User: The target is the ElaA protein from Psychrobacillus, possibly just one domain of it: MVTELLKFQEFSIERLYEVLKLRVDVFVIEQNCAYPELDAFDQYAMHLLFIEQDEVIAYSRIFPPGEMYEECTIGRVIVKEKARGKGLAKQLMQKSIDEAERLWGVDRIKICAQSHLENLYSSLGFECTSDEFLEDGIPHIYMIRKKHSN

The starting binder is this nanobody: QVQLQESGGGLVQAGGSLRLSCAASGGTDHLEAMAWFRQAPGKAREFAAGIRVSSGRTDYEDSVKGRFTISRDNAKNTMYLQMNSLKPEDTAVYYCAASLRLGGPFAFIERIMDYWGKGTQVTVSS

Computed backbone of the complex, before any changes:
């Protein structure tokens, strides 16, 4: 398994298409949720890819502080169905956290998480900071992870 | 759900002043940005002024810089627009908007605004 961290401009055309198709397949089609998933912020994000046999099997989108929220944020978290059940979601999030800390020295990460994933994100040190709310009919919570002091 | 209610619009002579208010209610704890947009007769709705909720950082459309001042009272969840030296060209419906996200390098863009008020009319007579 190969890990790549890309700026938008570092994508090949083919890899970019693959990633965007994967996002639409999961967040629009699989979740049966019609919305503009391509939101024009991809140009300003880092993109983390887990690649196996030249295929993207897991993906996340990472924003520096001051772009999406005042805090750094991680979103668009995907593990392909065929790769699920192998702990890759936790590995992807941990790598996303590590890269955000390396790139920007962040001490806080804010996410907008689907409520049913609270236990996964709690295992990574995220704590819930909101009541549950609906976004496009799906329950969500905000969570924040604070960097521990050395 | 966040609800936005504008007030303070009206008729004023050129050179005069008005202060618009936008009261936010509902689930306001995670708002990242608030802004005023305006729509003049026969024109598209456009950005006028914006404020980041947490930092208080402001931004203005060029034609209103130095005349308009945006501010926010965090305790009251109320945003204000002080409009001085008003011109007939400022005649528009003024809309309050709020977002759960910052605009990134495109701060205060219309498509990222999650909530909108009904608008308040400002008419500047010559």
């Amino acid at each position: 398994m190969v890990t790549e961290l890309l700026k938008f401009q570092e994508f090949s055309i083919e890899r970019l298409y693959e990633v965007l198709k994967l996002r639409v397949d999961v967040f629009v089609i699989e979740q049966n949720c019609a919305y503009p998933e391509l939101d024009a912020f991809d140009q300003y994000a880092m993109h983390l890819l887990f690649i196996e046999q030249d295929e993207v099997i897991a993906y996340s989108r990472i924003f520096p502080p001051g772009e999406m929220y005042e805090e750094c944020t991680i979103g668009r978290v995907i593990v392909k169905e065929k790769a699920r059940g192998k702990g890759l979601a936790k590995q992807l999030m941990q790598k996303s956290i590590d890269e955000a800390e390396r790139l920007w020295g962040v001490d806080r990460i804010k996410i907008c998480a689907q409520s049913h994933l609270e236990n996964l994100y709690s295992s990574l040190g995220f704590e819930c900071t909101s009541d549950e709310f609906l976004e496009d009919g799906i329950p969500h919570i905000y969570m924040i992870r604070k960097k521990h002091s050395n | 759900q966040v609800q936005l209610q504008e007030s303070g619009g009206g008729l004023v002579q050129a050179g005069g002043s008005l202060r618009l208010s936008c009261a936010a209610s509902g689930g306001t704890d995670h708002l990242e940005a608030m802004a005023w947009f305006r729509q003049a007769p026969g024109k598209a709705r456009e950005f006028a002024a914006g404020i980041r909720v947490s930092s208080g950082r402001t931004d203005y459309e060029d034609s209103v810089k130095g005349r308009f001042t945006i501010s926010r009272d965090n305790a009251k969840n109320t945003m204000y627009l002080q409009m001085n030296s008003l011109k007939p060209e400022d005649t528009a419906v003024y809309y309050c908007a709020a977002s759960l996200r910052l605009g990134g390098p495109f701060a205060f863009i219309e498509r990222i605004m999650d909530y909108w008020g009904k608008g308040t009319q400002v008419t500047v007579s010559s």

Where does it sit?

Reply: Mostly on two target loops, one carrying Phe41 and Tyr44, the other running from Gly66 to Glu71 and mixing hydrophobic and acidic side chains. The binder's CDR3 lies against both, CDR2 touches target Glu70, and CDR1 reaches the target's strand residues Lys110 and Tyr142. Numbering is sequential along each chain and follows no antibody scheme. All structures and binding changes here are computed, not measured.

User: What does S55I/L102F do?

Reply: Computed binding goes down sharply. In the starting design, binder Leu102 rests against target Gly66, Tyr69 and Glu70 and shares a backbone hydrogen bond with Met68, while binder Ser55 only grazes Glu70. The variant cannot be placed reliably. An aromatic ring may fit poorly in the leucine's space, but the two replacements are not separated.

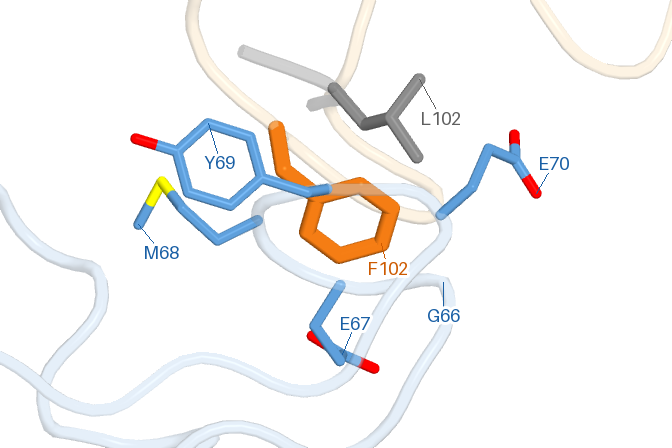
L102F overlaid on the earlier pose beside target Gly66 to Glu70, with the old side chain gray, the new one orange and target residues blue. Only one of the repeated predictions is pictured each time, with dashes for its possible hydrogen bonds; the text goes by what most predictions agree on, which may be fewer bonds.

User: And R101H/I112E?

Reply: It comes out far behind the starting design in the prediction. Binder Arg101 originally lies against target Met68, and binder Ile112 against target Phe41. The variant has no trustworthy position to inspect. A carboxylate beside a hydrophobic ring is a plausible cost, though the histidine could also contribute.

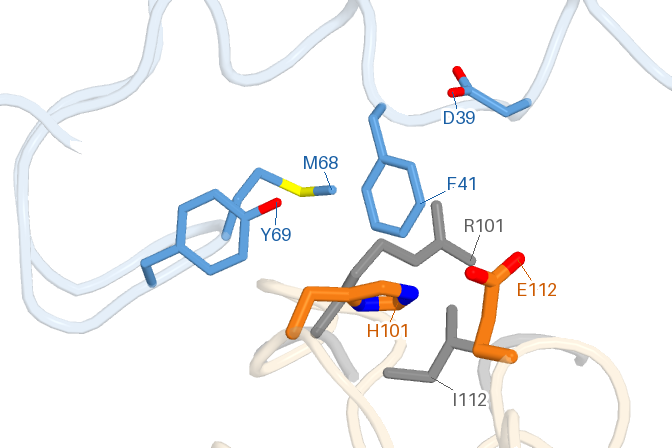
R101H/I112E with target Asp39, Phe41, Met68 and Tyr69.

User: How does F106I/R111M fare?

Reply: The predicted effect is negative. Binder Phe106 touches target Tyr44, and isoleucine there adds Ala40 and Phe41. However, binder Arg111 hydrogen-bonds to the backbone of target Asp39, whereas methionine merely brushes Ala40. The hydrogen bond from binder His30 to target Lys110 also disappears. The extra packing may not repay those polar losses.

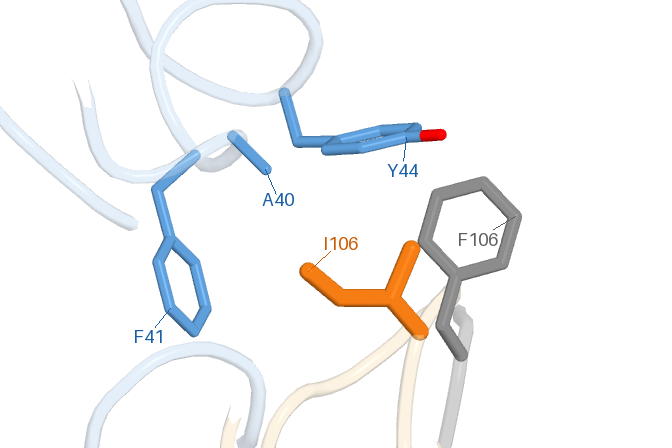
F106I with target Ala40, Phe41 and Tyr44.

User: What about L102M alone?

Reply: It is predicted to destabilize the complex severely. Leucine's fit against target Gly66, Tyr69 and Glu70 gives way to an uncertain placement of the binder. Methionine is also hydrophobic and similar in size, so this spot seems to depend on leucine's branched shape.

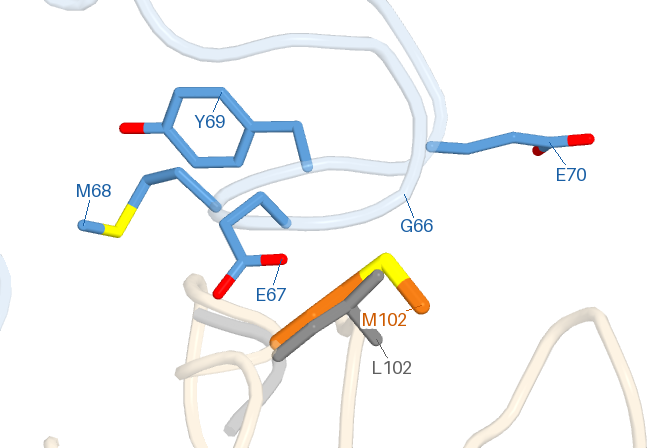
L102M beside the target loop from Gly66 to Glu70.

User: What happens with H30V/G103Y?

Reply: Computed binding is essentially unchanged, so the starting design remains the running best. Binder Val30 gives up histidine's hydrogen bond to target Lys110, but touches Phe133 and Tyr142 and makes a backbone hydrogen bond to the latter. Binder Gly103 only skims target Phe41 and Glu67, while tyrosine leans on Phe41 and Met68 and bonds to Glu67 backbone to backbone.

Elsewhere, binder Ser55 gains a hydrogen bond to target Glu70, and binder Leu102 loses touch with target Gly66. These and other shifts may simply cancel.

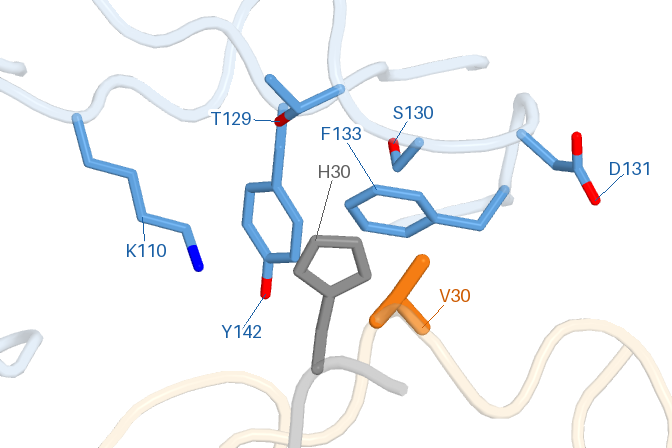
H30V among target residues including Lys110, Phe133 and Tyr142.

User: And S55T/F106Y?

Reply: The modelled interaction gets stronger, and this variant becomes the running best. Binder Thr55 settles against target Glu70, which serine hardly reaches. Binder Tyr106 keeps the contact with target Tyr44, adds Ala40 and Phe41, and hydrogen-bonds to the Ala40 backbone. A ring tipped with a hydroxyl seems well suited to a hydrophobic patch with an accessible backbone, although either replacement could supply the gain.

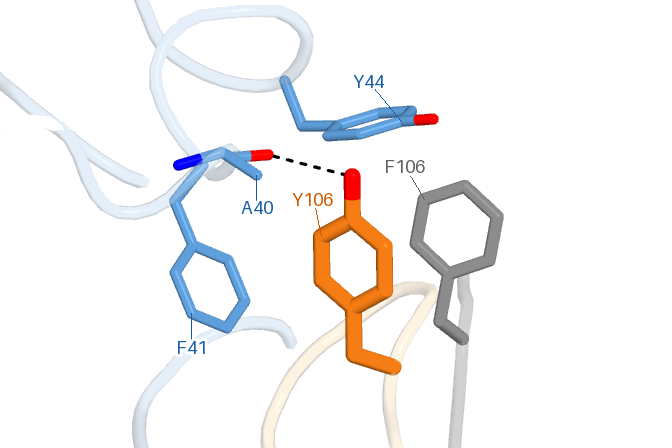
F106Y with target Ala40, Phe41 and Tyr44.

User: What does R101V do on that background?

Reply: Its predicted effect is positive, and it is carried forward. Both arginine and valine at binder position 101 lie against target Met68, so the contacts alone do not explain the gain. One inference is that a compact hydrophobic side chain suits the methionine better than a long, flexible, charged one.

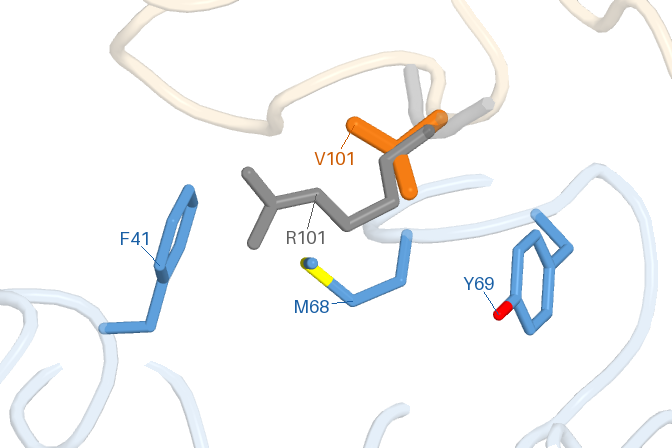
R101V with target Phe41, Met68 and Tyr69.

User: How about E32D/L100R?

Reply: This variant falls far behind the running best in the prediction. Binder Glu32 touches target Tyr69, hydrogen-bonds to the Glu70 backbone and forms a salt bridge with Lys110. The shorter aspartate keeps only the salt bridge. Binder Leu100 has slight contact with target Tyr69 and Tyr142, while arginine pairs with Glu135. Glutamate's reach may matter, or arginine may carry its own cost. Either way, an added salt bridge does not guarantee a gain.

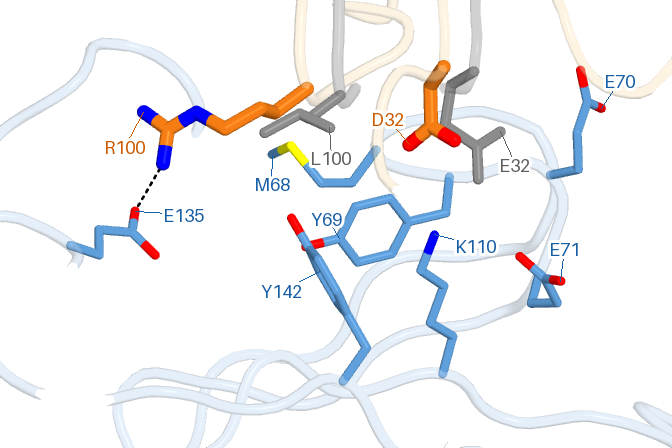
E32D/L100R with target residues including Tyr69, Glu70, Lys110 and Glu135.

User: What comes of R111K?

Reply: The predicted effect is about neutral, and arginine stays. In the running best, binder Arg111 no longer holds target Asp39 or any other residue steadily, and lysine finds no lasting partner either. Exchanging positive side chains at a loosely engaged position would be expected to matter little.

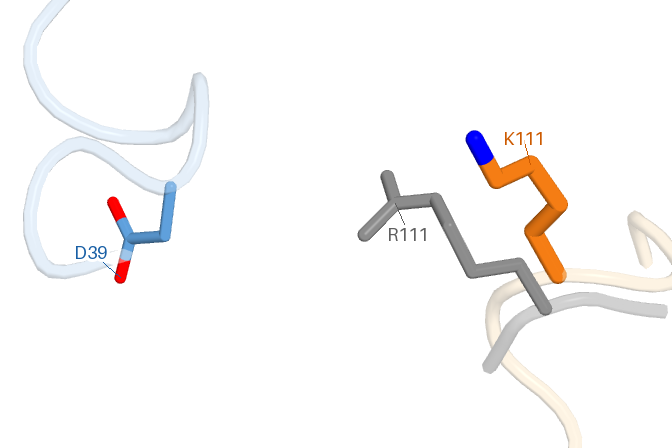
R111K with target Asp39.

User: And G103R/Y106F?

Reply: The modelled interaction gets much weaker. In the running best, binder Gly103 shares a backbone hydrogen bond with target Glu67, and binder Tyr106 bonds to target Ala40 while touching it and Phe41. The variant's placement is unreliable. Phenylalanine removes the hydroxyl, but the starting design docks with it, so suspicion falls more on Arg103. Since tyrosine is tolerated at 103 in an earlier variant, size alone is an unlikely reason.

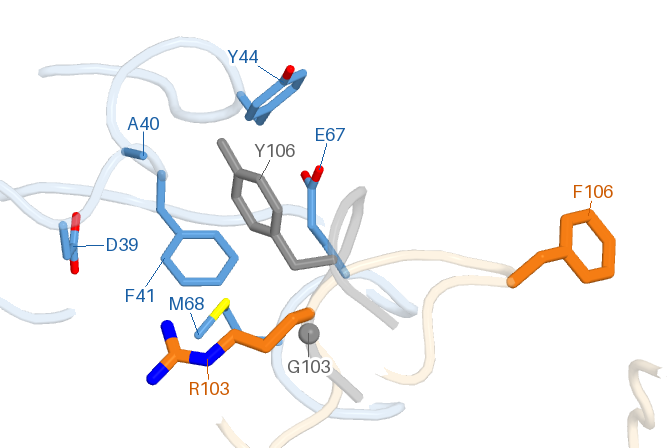
G103R/Y106F overlaid on the earlier pose, with target residues including Ala40, Phe41, Tyr44 and Glu67.

User: What does L102K/P105N give?

Reply: A large drop in computed binding. Binder Leu102 now touches target Gly66, Met68, Tyr69 and Glu70, and binder Pro105 lies on target Tyr44. With both replaced by polar residues, no dependable arrangement emerges. Lysine might seem a match for this acidic loop, but any attraction apparently fails to offset what the pair of replacements costs.

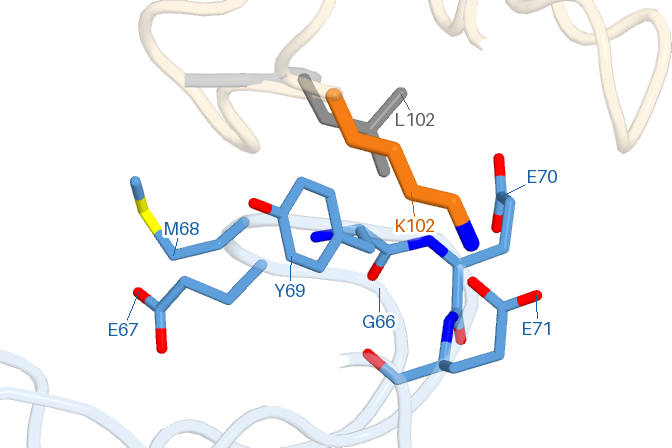
L102K overlaid on the earlier pose beside target Gly66 to Glu71.

User: And L102R/Y106R?

Reply: The predicted effect is strongly negative. The variant removes both the binder leucine nestled by target Tyr69 and the binder tyrosine against target Ala40 and Phe41, and the model cannot settle on where it sits. Partly burying charged groups at these packing sites is probably costly, though neither arginine is tested alone.

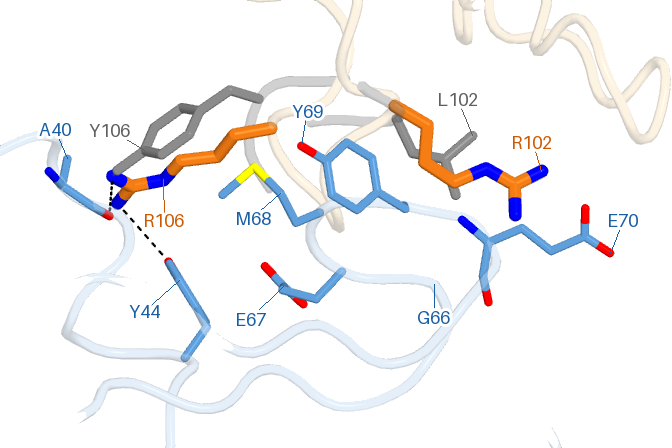
L102R/Y106R with target Ala40, Tyr44 and Gly66 to Glu70.

User: How does S54K/V101L compare?

Reply: It comes out ahead in the prediction and becomes the running best. Binder Ser54 scarcely meets target Glu70, whereas lysine lies along it and forms a salt bridge with Glu71, despite approaching the like charge of target Lys110. Binder Leu101 keeps valine's contact with target Met68 and extends to Tyr69. Charge pairing and longer hydrophobic reach could both help, in unknown shares.

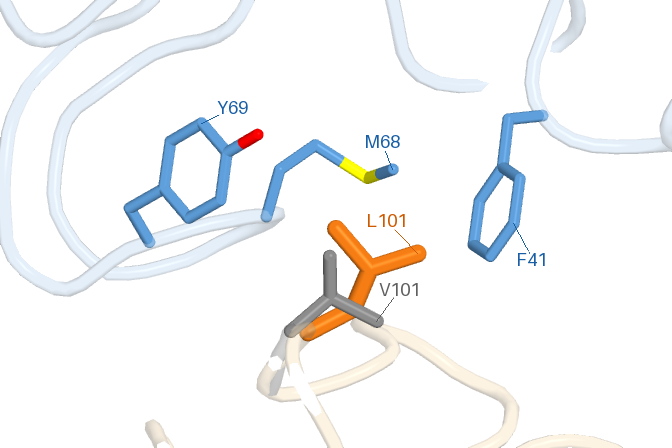
V101L with target Phe41, Met68 and Tyr69.

User: What about G104D?

Reply: It is predicted to destabilize the complex greatly. Binder Gly104 makes a backbone hydrogen bond with target Glu67, and the aspartate variant has no clear docking position. The new side chain may crowd this close approach, repel the glutamate, or disfavor a backbone shape that glycine adopts easily.

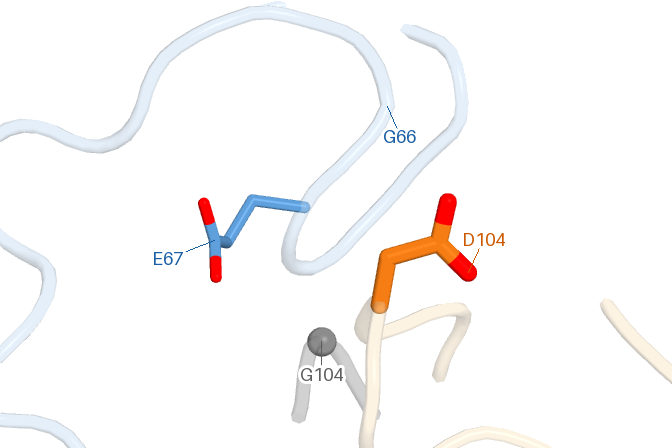
G104D overlaid on the earlier pose beside target Gly66 and Glu67.

User: And L102V/I112P?

Reply: Computed binding goes down steeply. Binder Leu102 normally fits the target loop around Tyr69, and binder Ile112 covers target Phe41, but the variant is too uncertainly placed to show new contacts. Valine may be too short, and proline may distort the CDR3 backbone.

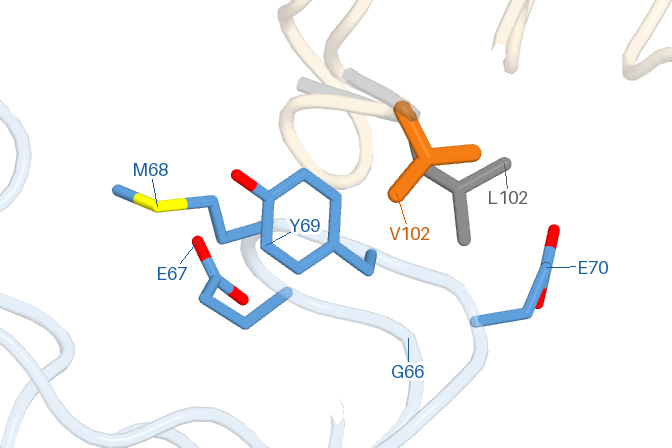
L102V beside target Gly66 to Glu70.

User: What does P105L do?

Reply: The modelled interaction becomes far weaker. Leucine at binder position 105 touches target Tyr44 just as proline does, so the contacts leave the loss unexplained. Proline's rigid ring may help hold CDR3 in shape.

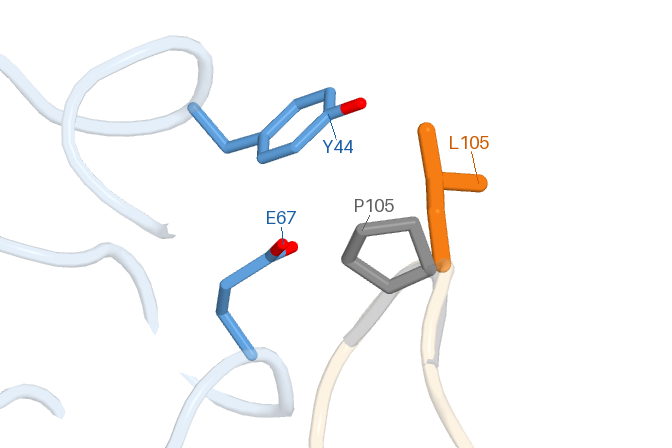
P105L with target Tyr44 and Glu67.

User: Which design is best overall?

Reply: The one carrying S54K/S55T/R101L/F106Y, which comes out far ahead of the start in the prediction and has a confidently modelled interface.

Its sequence is: QVQLQESGGGLVQAGGSLRLSCAASGGTDHLEAMAWFRQAPGKAREFAAGIRVKTGRTDYEDSVKGRFTISRDNAKNTMYLQMNSLKPEDTAVYYCAASLLLGGPYAFIERIMDYWGKGTQVTVSS

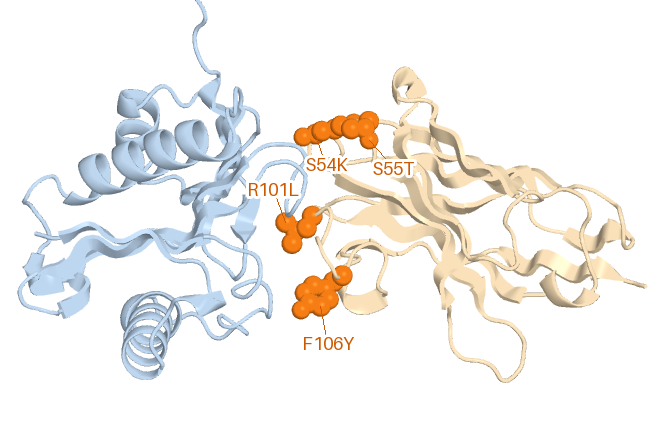
The whole final complex, with the target pale blue, the binder pale orange and side chains that differ from the start as orange spheres.

User: What does this target want from a binder?

Reply: The predictions favor a closely fitted, largely hydrophobic CDR3. Binder Leu102 sits against the target loop around Tyr69, and it and Gly104 bond to that loop's backbone. Binder Pro105 and Ile112 meet target Tyr44 and Phe41. An aliphatic side chain is favored at binder position 101, and the best design has tyrosine at 106, offering both packing and a hydrogen bond.

Around that core, the favored design is polar. Binder Arg52 and Lys54 pair with target Glu70 and Glu71, binder Thr55 rests on Glu70, and binder His30 and Glu32 engage target Lys110. The support for Lys54, Thr55 and Tyr106 comes only from paired replacements. Binder positions 30, 103 and 111 tolerate some changes.

The predictions argue against replacing Leu102, even with methionine, and against aspartate at 104 or leucine at 105. Less directly, they discourage shortening Glu32 or putting charges at binder positions 102, 103, 106 and 112.